# Designing a minibinder for a DUF2513 domain-containing protein

The target is a DUF2513 domain-containing protein from Hyphomicrobiales.

Target sequence: MKRDMDLIRLLLLEIEEKHDGTGRAVNVQVDGRPRDEVTEHLFMLAEAGLIEGRDASHLQGRNFLVLRMTWNGHEFLDGIRDPKIWAETKEGAKKVGAFSLDVFSAIAKGIVKKKIADLSGVEIDL

Starting binder sequence: NNFFASLSRAGRLRFLREVAFKALEKIYDPVTAVYIIVSIIAHHQKENGDSGITKEDIKELAKEIKEEGKKVKEEYLRRAAQ

Here is the predicted structure of the unmutated complex.
Amino acid sequence: MKRDMDLIRLLLLEIEEKHDGTGRAVNVQVDGRPRDEVTEHLFMLAEAGLIEGRDASHLQGRNFLVLRMTWNGHEFLDGIRDPKIWAETKEGAKKVGAFSLDVFSAIAKGIVKKKIADLSGVEIDL
Amino acid sequence: NNFFASLSRAGRLRFLREVAFKALEKIYDPVTAVYIIVSIIAHHQKENGDSGITKEDIKELAKEIKEEGKKVKEEYLRRAAQ
């Protein structure tokens, strides 16, 4: 199953919105996306260290119980939360031909740093 | 607009620091926090001209925002371990 970066962003937004701090599993749904696609992307997010949860798979199918977003998940989402930054980041990824989470994060951060330089004339070291 | 413009240079720097630090509590990203404050400065300069805020002032604010971001991250991780 191919990684869908739009779905990854939607899942992180959904987890952030529905997490309430109680320690309960987050009910994660994305309209128009098959359950298997959502589940496999949740496993991918956990493997990448962006979310924490538990493998709750059983004989009838795979399942992942989402508990929370990690610090790295928050930082990644914040870099691509803005739809305009997200669109520019996807365009940049197409131009370099690379679609890893690290590449998306680096492109998004670079876009924002360029906007800072354009507005202020200052190149920041972050 | 009028509030930021009504402040002294020192007042403007304090205000920008407070805005950035409050943003860090919500968004956890120092780069975005810096973007917010430079956007405020740029908007003021477009509307009112010189803000009195120099490139060196912006570099110092960015350094402070980076250090505050580390504190916010440490507190977040400390609470998550409890």

All structures here are computed, and the effect of each substitution is inferred from those predictions rather than measured.

## Contacts along binder helices 2 and 3

The first variant makes two changes in the binder's helix 3, K66S+K73A, and the predicted outcome is a decline in binding. Binder K66 lies against L126, the target's last residue, which the short serine only grazes. Binder A73 still meets target W71, as the lysine does. Lysine has a long hydrocarbon stem beneath its charge, so shortening these side chains plausibly removes useful nonpolar surface, although their effects cannot be separated. The starting design remains the running best.

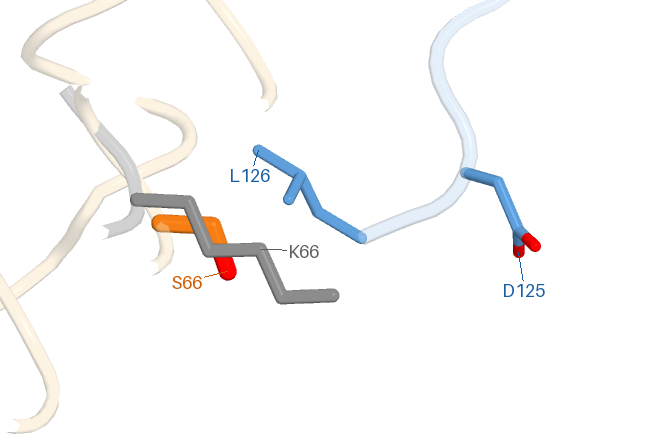
K66S near target D125 and L126, with the old side chain in gray, the new one in orange and target residues in blue. Each close-up shows one of several predicted models, with close polar atoms joined by dashes; the discussion ignores those that don't recur across predictions.

Following V31E+K73H, predicted binding is greatly reduced. In the running best, binder V31 on helix 2 nestles among target K109, V112, K113 and L126, while binder K73 rests against target W71. The variant cannot be placed reliably on the target, so there are no new contacts to compare. A carboxylate in a largely nonpolar site could be costly, as could a ring in place of a flexible lysine.

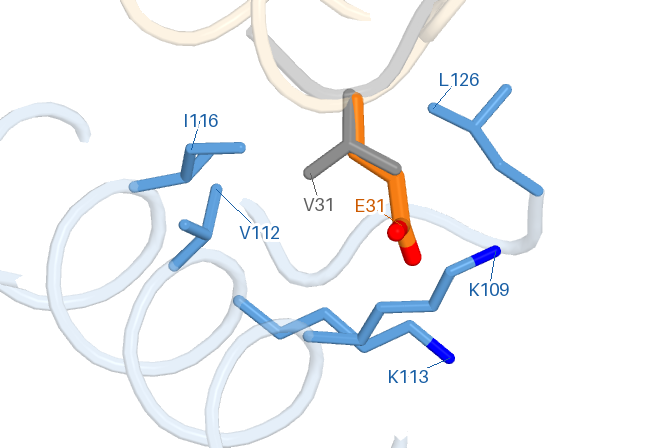
V31E with target K109, V112, K113, I116 and L126.

K55Y, in helix 3, is probably a much worse binder. Binder K55 normally lies along the target loop at G121 and V122, but with tyrosine the prediction settles on no dependable arrangement. A rigid aromatic ring may fit this turn less readily than a slender lysine, though the contacts cannot confirm that.

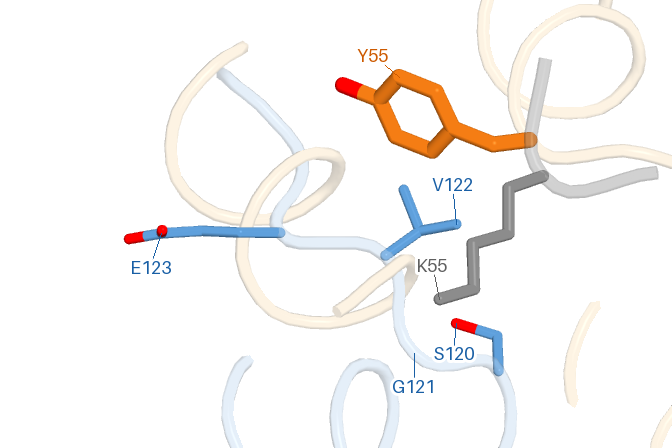
K55Y laid onto the earlier design's pose, beside target S120, G121, V122 and E123.

## The surface around target W71 and the helix 2 site

Bearing I27L+Y28F in the loop before helix 2, the binder is expected to hold the target with about the same strength. Binder residue 27 only brushes target D78 in either form. Binder F28 keeps the tyrosine's contacts with target W71 and H74 and also reaches E75. The backbones of binder residues 28 and 29 gain hydrogen bonds to target D78, while binder V31 loses target K109. The tyrosine hydroxyl seems dispensable in this combination, but neither substitution is carried forward.

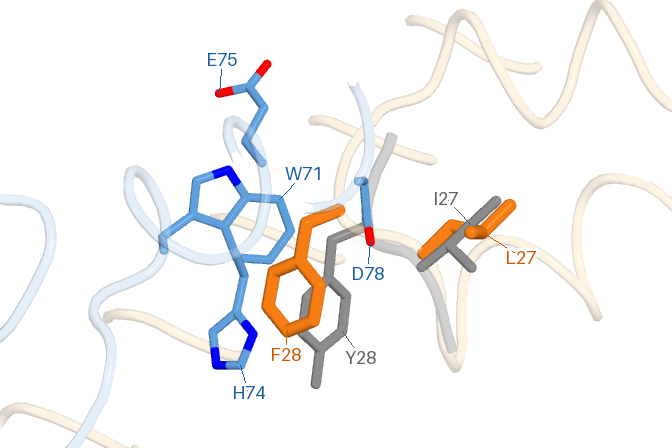
I27L+Y28F with target W71, H74, E75 and D78.

With Y28E, modelled binding deteriorates versus the running best. Binder E28 still touches target W71 but no longer meets H74. Glutamate lacks the broad, flat face of tyrosine or phenylalanine, and it brings negative charge near target E75 and D78. Either feature could explain the decline, and Y28 stays.

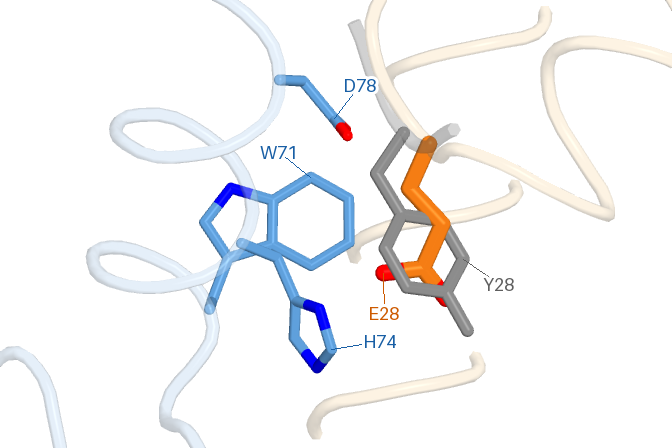
Y28E with target W71, H74 and D78.

What happens with V31E+K73R is that predicted binding goes down. Binder E31 forms a salt bridge with target K113 and keeps L126, but gives up the valine's contacts with K109 and V112. Binder Y35 also loses target V112, while binder R73 maintains the contact with W71. The new ion pair apparently fails to repay the lost packing, although K73R may share the cost. The decline is smaller than for V31E+K73H, which suggests that position 73 accepts arginine more readily than histidine.

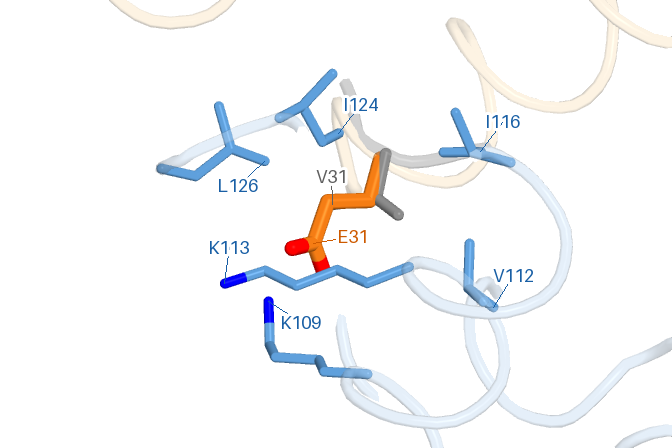
V31E with target K109, V112, K113, I116, I124 and L126.

## Binder helix 3 and the target's tail

A single change is made to the binder, K66L, and the computed outcome is an improvement. Like the lysine, binder L66 sits against target L126, but it offers a branched hydrophobic surface without a charge, which probably suits that neighbor better. Contacts also shift elsewhere. Binder D29 gains contact with target E75 and a backbone hydrogen bond to D78, and binder I58 reaches target S120. Meanwhile binder V31 loses target K113, and binder V34 loses target I124. The benefit may therefore come partly from a reseating of the whole binder. This variant becomes the running best.

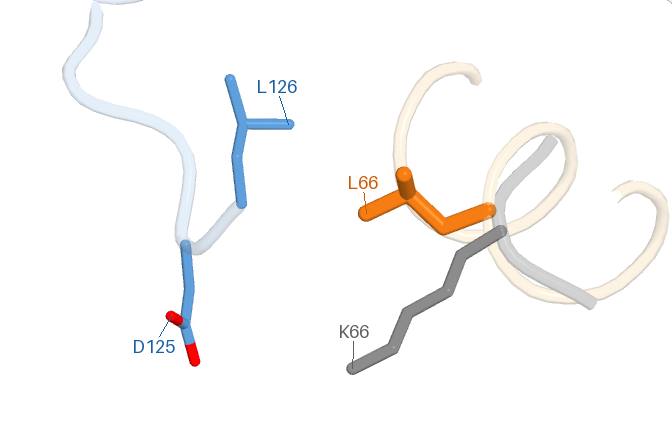
K66L beside target D125 and L126.

After A62L+K73Y, both in helix 3, predicted binding is sharply reduced. In the running best, the small binder A62 sits against target I124, and binder K73 against target W71. The variant yields no trustworthy model of the complex. Leucine may crowd a space that fits a methyl group, or tyrosine may be awkward at 73, where the histidine-bearing variant also fares badly. Neither substitution is tested alone, so the cause remains open.

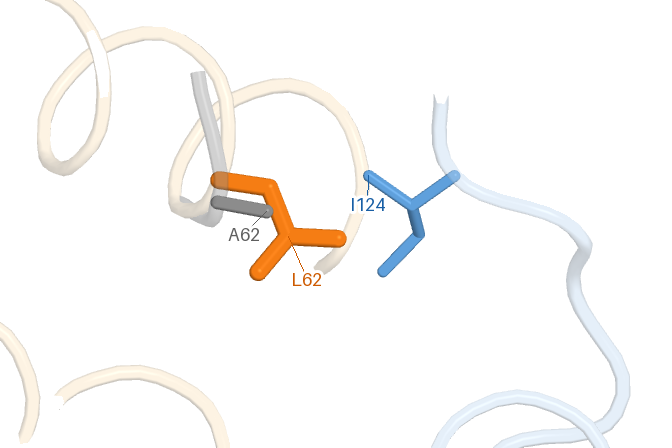
A62L laid onto the earlier design's pose, next to target I124.

## The binder loop beside target D78

Y28R+D29S is probably a worse binder than the running best. Binder R28 keeps target W71, H74 and the backbone hydrogen bond to D78, and adds a hydrogen bond to H74. However, it loses the contact with E75 that Y28 makes in the running best. Binder D29 lies uncomfortably near the like charge of target E75, but it also forms a salt bridge with K109 and a backbone hydrogen bond to D78. Serine gives up all of this and merely skims D78. Elsewhere, binder I27 moves against target D78 and binder I58 leaves target S120. Losing the ring, the salt bridge or both seems to outweigh any relief from repulsion.

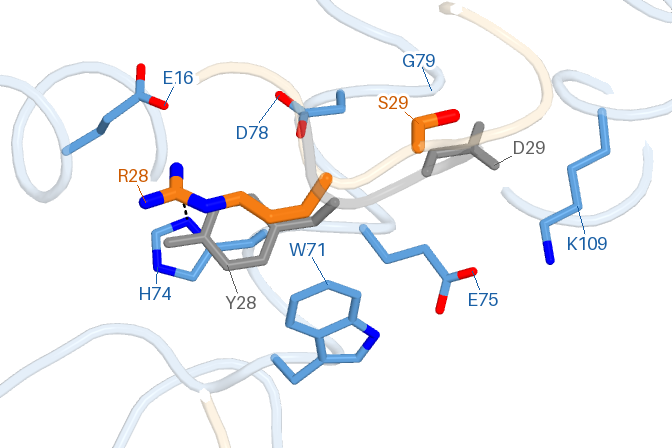
Y28R+D29S with target E16, W71, H74, E75, D78, G79 and K109.

Bearing I27H, the binder is predicted to bind far less strongly. Binder I27 has only a glancing contact with target D78, whereas H27 lies against target W71. Its neighbor, binder Y28, loses target W71, H74 and E75 and shifts against D78, to which binder T32 now hydrogen bonds. The histidine appears to gain its contact by displacing the tyrosine from a better one. A residue that contributes little directly can still govern how a loop sits.

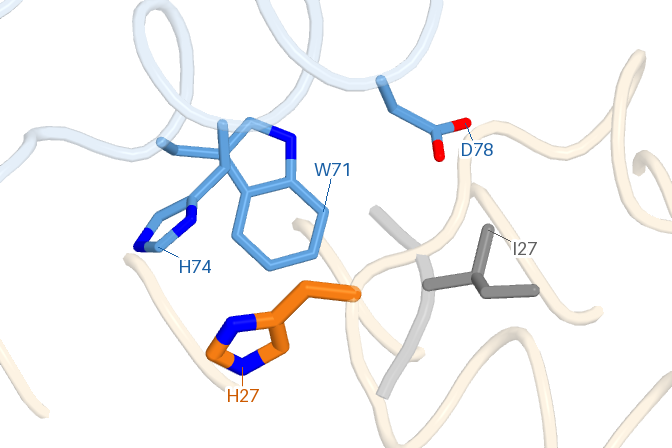
I27H with target W71, H74 and D78.

## The face along target residues 109 to 122

With Y35D+S39R, both in helix 2, modelled binding deteriorates greatly. Binder Y35 spans target V112, K115, I116 and L119, while the shorter D35 reaches only V112 and I116. Binder residue 39 makes only slight contact with target L119 as either serine or arginine, and binder A42 loses L119. The likeliest cause is the exchange of a large ring for a small charged group against a hydrophobic helix face, though a contribution from S39R cannot be excluded.

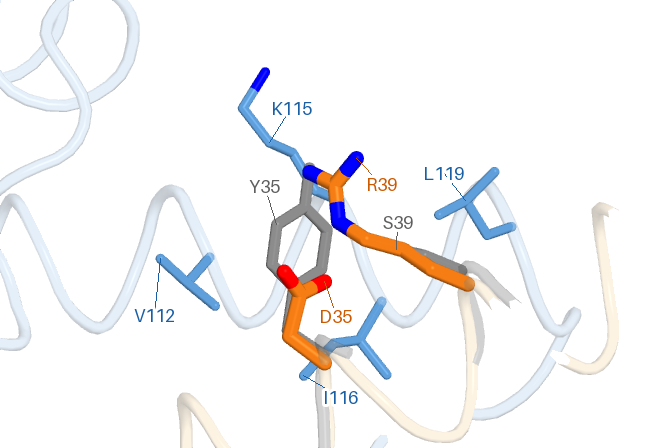
Y35D+S39R with target V112, K115, I116 and L119.

For V31L+I58Q, computed binding goes up. In the running best, binder V31 touches only target V112 and L126. The longer L31 leaves L126 but engages K109, V112, K113, I116 and I124, apparently filling the site more completely while staying nonpolar. On helix 3, binder Q58 keeps the isoleucine's contact with target S120, a reasonable neighbor for a polar amide. Binder D29 adds contact with target D78, and binder K73 forms a salt bridge with target E75. Contacts are lost between binder K55 and target V122 and between binder A62 and target I124. The gain belongs to the pair, and both substitutions join K66L in the running best.

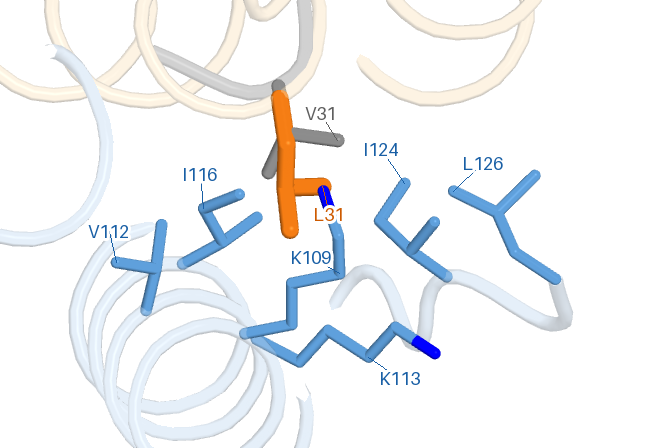
V31L with target K109, V112, K113, I116, I124 and L126.

The binder next receives Q58I+L77E, and the predicted result is a decline. Restored to isoleucine, binder residue 58 leans on target V122 instead of S120. Binder K55 regains V122 but loses its hydrogen bond to the backbone of target G121, and binder D29 loses its packing against target D78. New contacts from binder V34 to target I124 and from binder V72 to target W71 do not appear to compensate. The result is consistent with a useful role for Q58. Still, L77E could act indirectly through helix 3, even though neither side chain at 77 has a lasting contact with the target.

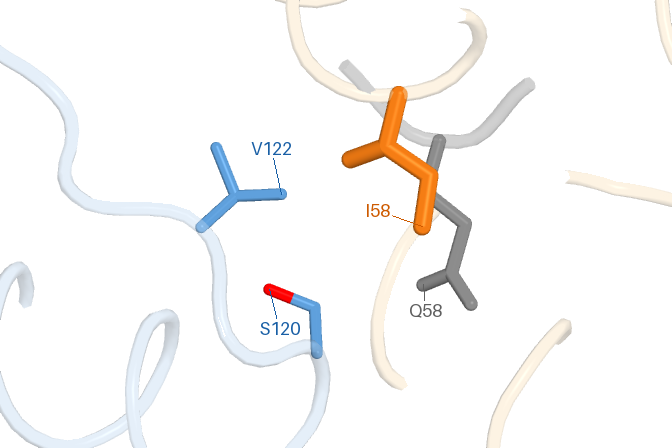
Q58I with target S120 and V122.

## The rim of the interface

Following the reversion L66K, predicted binding is reduced. In the running best, binder L66 now rests against target I124, whereas lysine returns to L126. Binder L31 likewise trades target I124 for L126, and binder D29 loses both its contact with target E75 and its salt bridge with K109. Binder K55 and A62 recover target V122 and I124, respectively. Leucine thus outperforms lysine at 66 in two backgrounds, supporting the inference that the target's tail prefers a hydrophobic partner. L66 is retained.

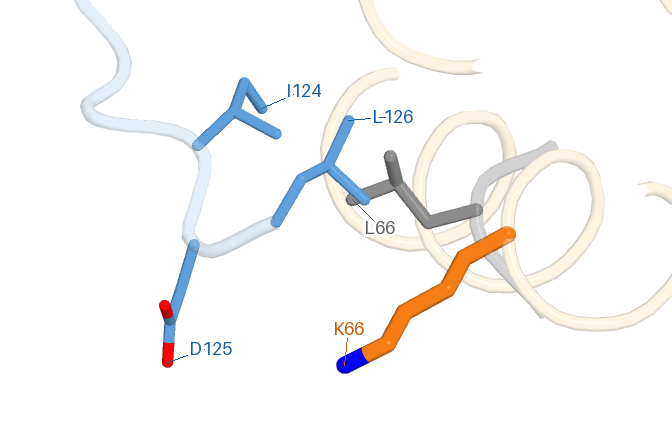
L66K with target I124, D125 and L126.

I27L on its own probably makes a worse binder. Both side chains at binder position 27 barely reach target D78, so the local contacts do not explain the result. Farther away, binder L31 loses target I124 and binder K55 loses its hydrogen bond to target G121, while binder K55 and A62 again pick up target V122 and I124. The earlier neutral result with I27L involves Y28F and a different background, so it does not show that leucine is harmless here.

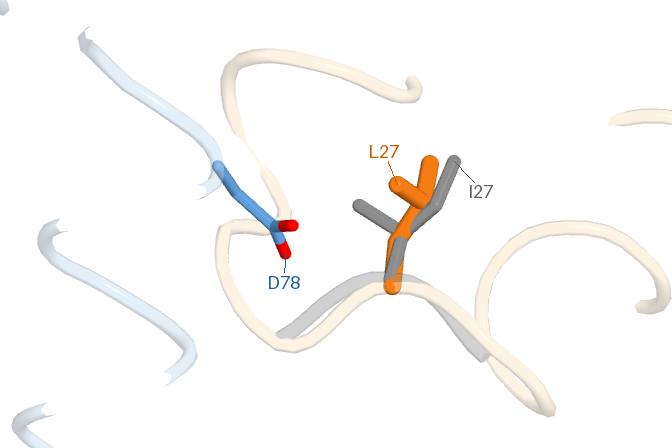
I27L beside target D78.

Carrying H43Q in helix 2, the binder is expected to bind with essentially unchanged strength. Neither histidine nor glutamine makes a persistent contact with the target, which fits the lack of effect. The running best keeps H43.

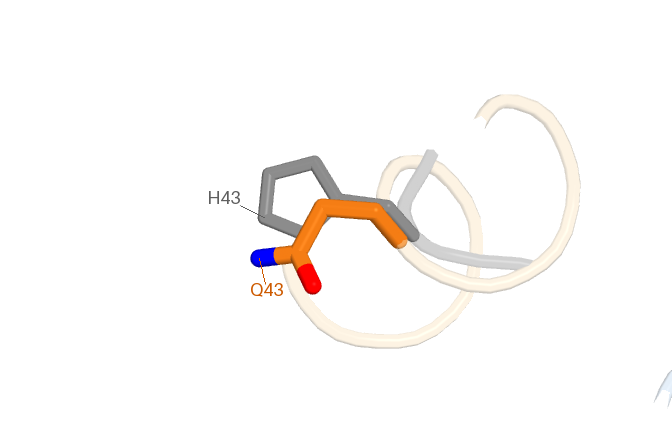
H43Q, with no target residue close enough to be drawn.

## What the target asks of a binder

The best design overall is the starting sequence with V31L+I58Q+K66L. It is predicted to bind far better than the start, and its interface is modelled with confidence.

Final binder sequence: NNFFASLSRAGRLRFLREVAFKALEKIYDPLTAVYIIVSIIAHHQKENGDSGITKEDQKELAKEILEEGKKVKEEYLRRAAQ

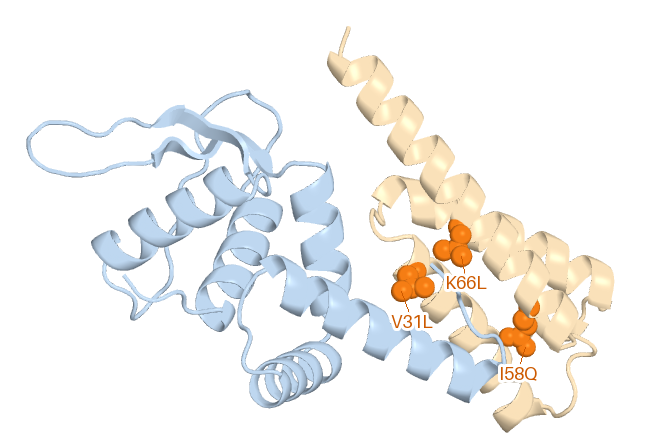
The whole final complex, with the target in pale blue, the binder in pale orange and the side chains that differ from the start as orange spheres.

The predictions favor a nonpolar face against target V112, I116 and L119. Binder L31, V34, Y35, V38 and A42 supply it, with a leucine at 31 and a large aromatic side chain at 35 covering the most ground. Against the target's tail, they favor leucine at binder position 66 over lysine. Beside target S120 and G121, the preferred design has a polar Q58 and a flexible K55 that hydrogen bonds to the target backbone.

Around target W71 and H74, the predictions favor an aromatic ring at binder position 28, with isoleucine kept at 27. Binder D29 pairs with target K109, binder K73 lies against target W71 and pairs with E75, and binder Y76 touches W71 and hydrogen bonds to target R68.

The clearest things to avoid, each predicted to weaken binding on its own, are histidine at binder position 27, tyrosine at 55 and glutamate at 28, along with leucine at 27 in the final background. Acidic residues at 31 or 35, a larger side chain at 62 and rings at 73 also look unfavorable, although that evidence comes only from paired substitutions. An added hydrogen bond or salt bridge does not appear to be worth the loss of well-fitted packing on this target.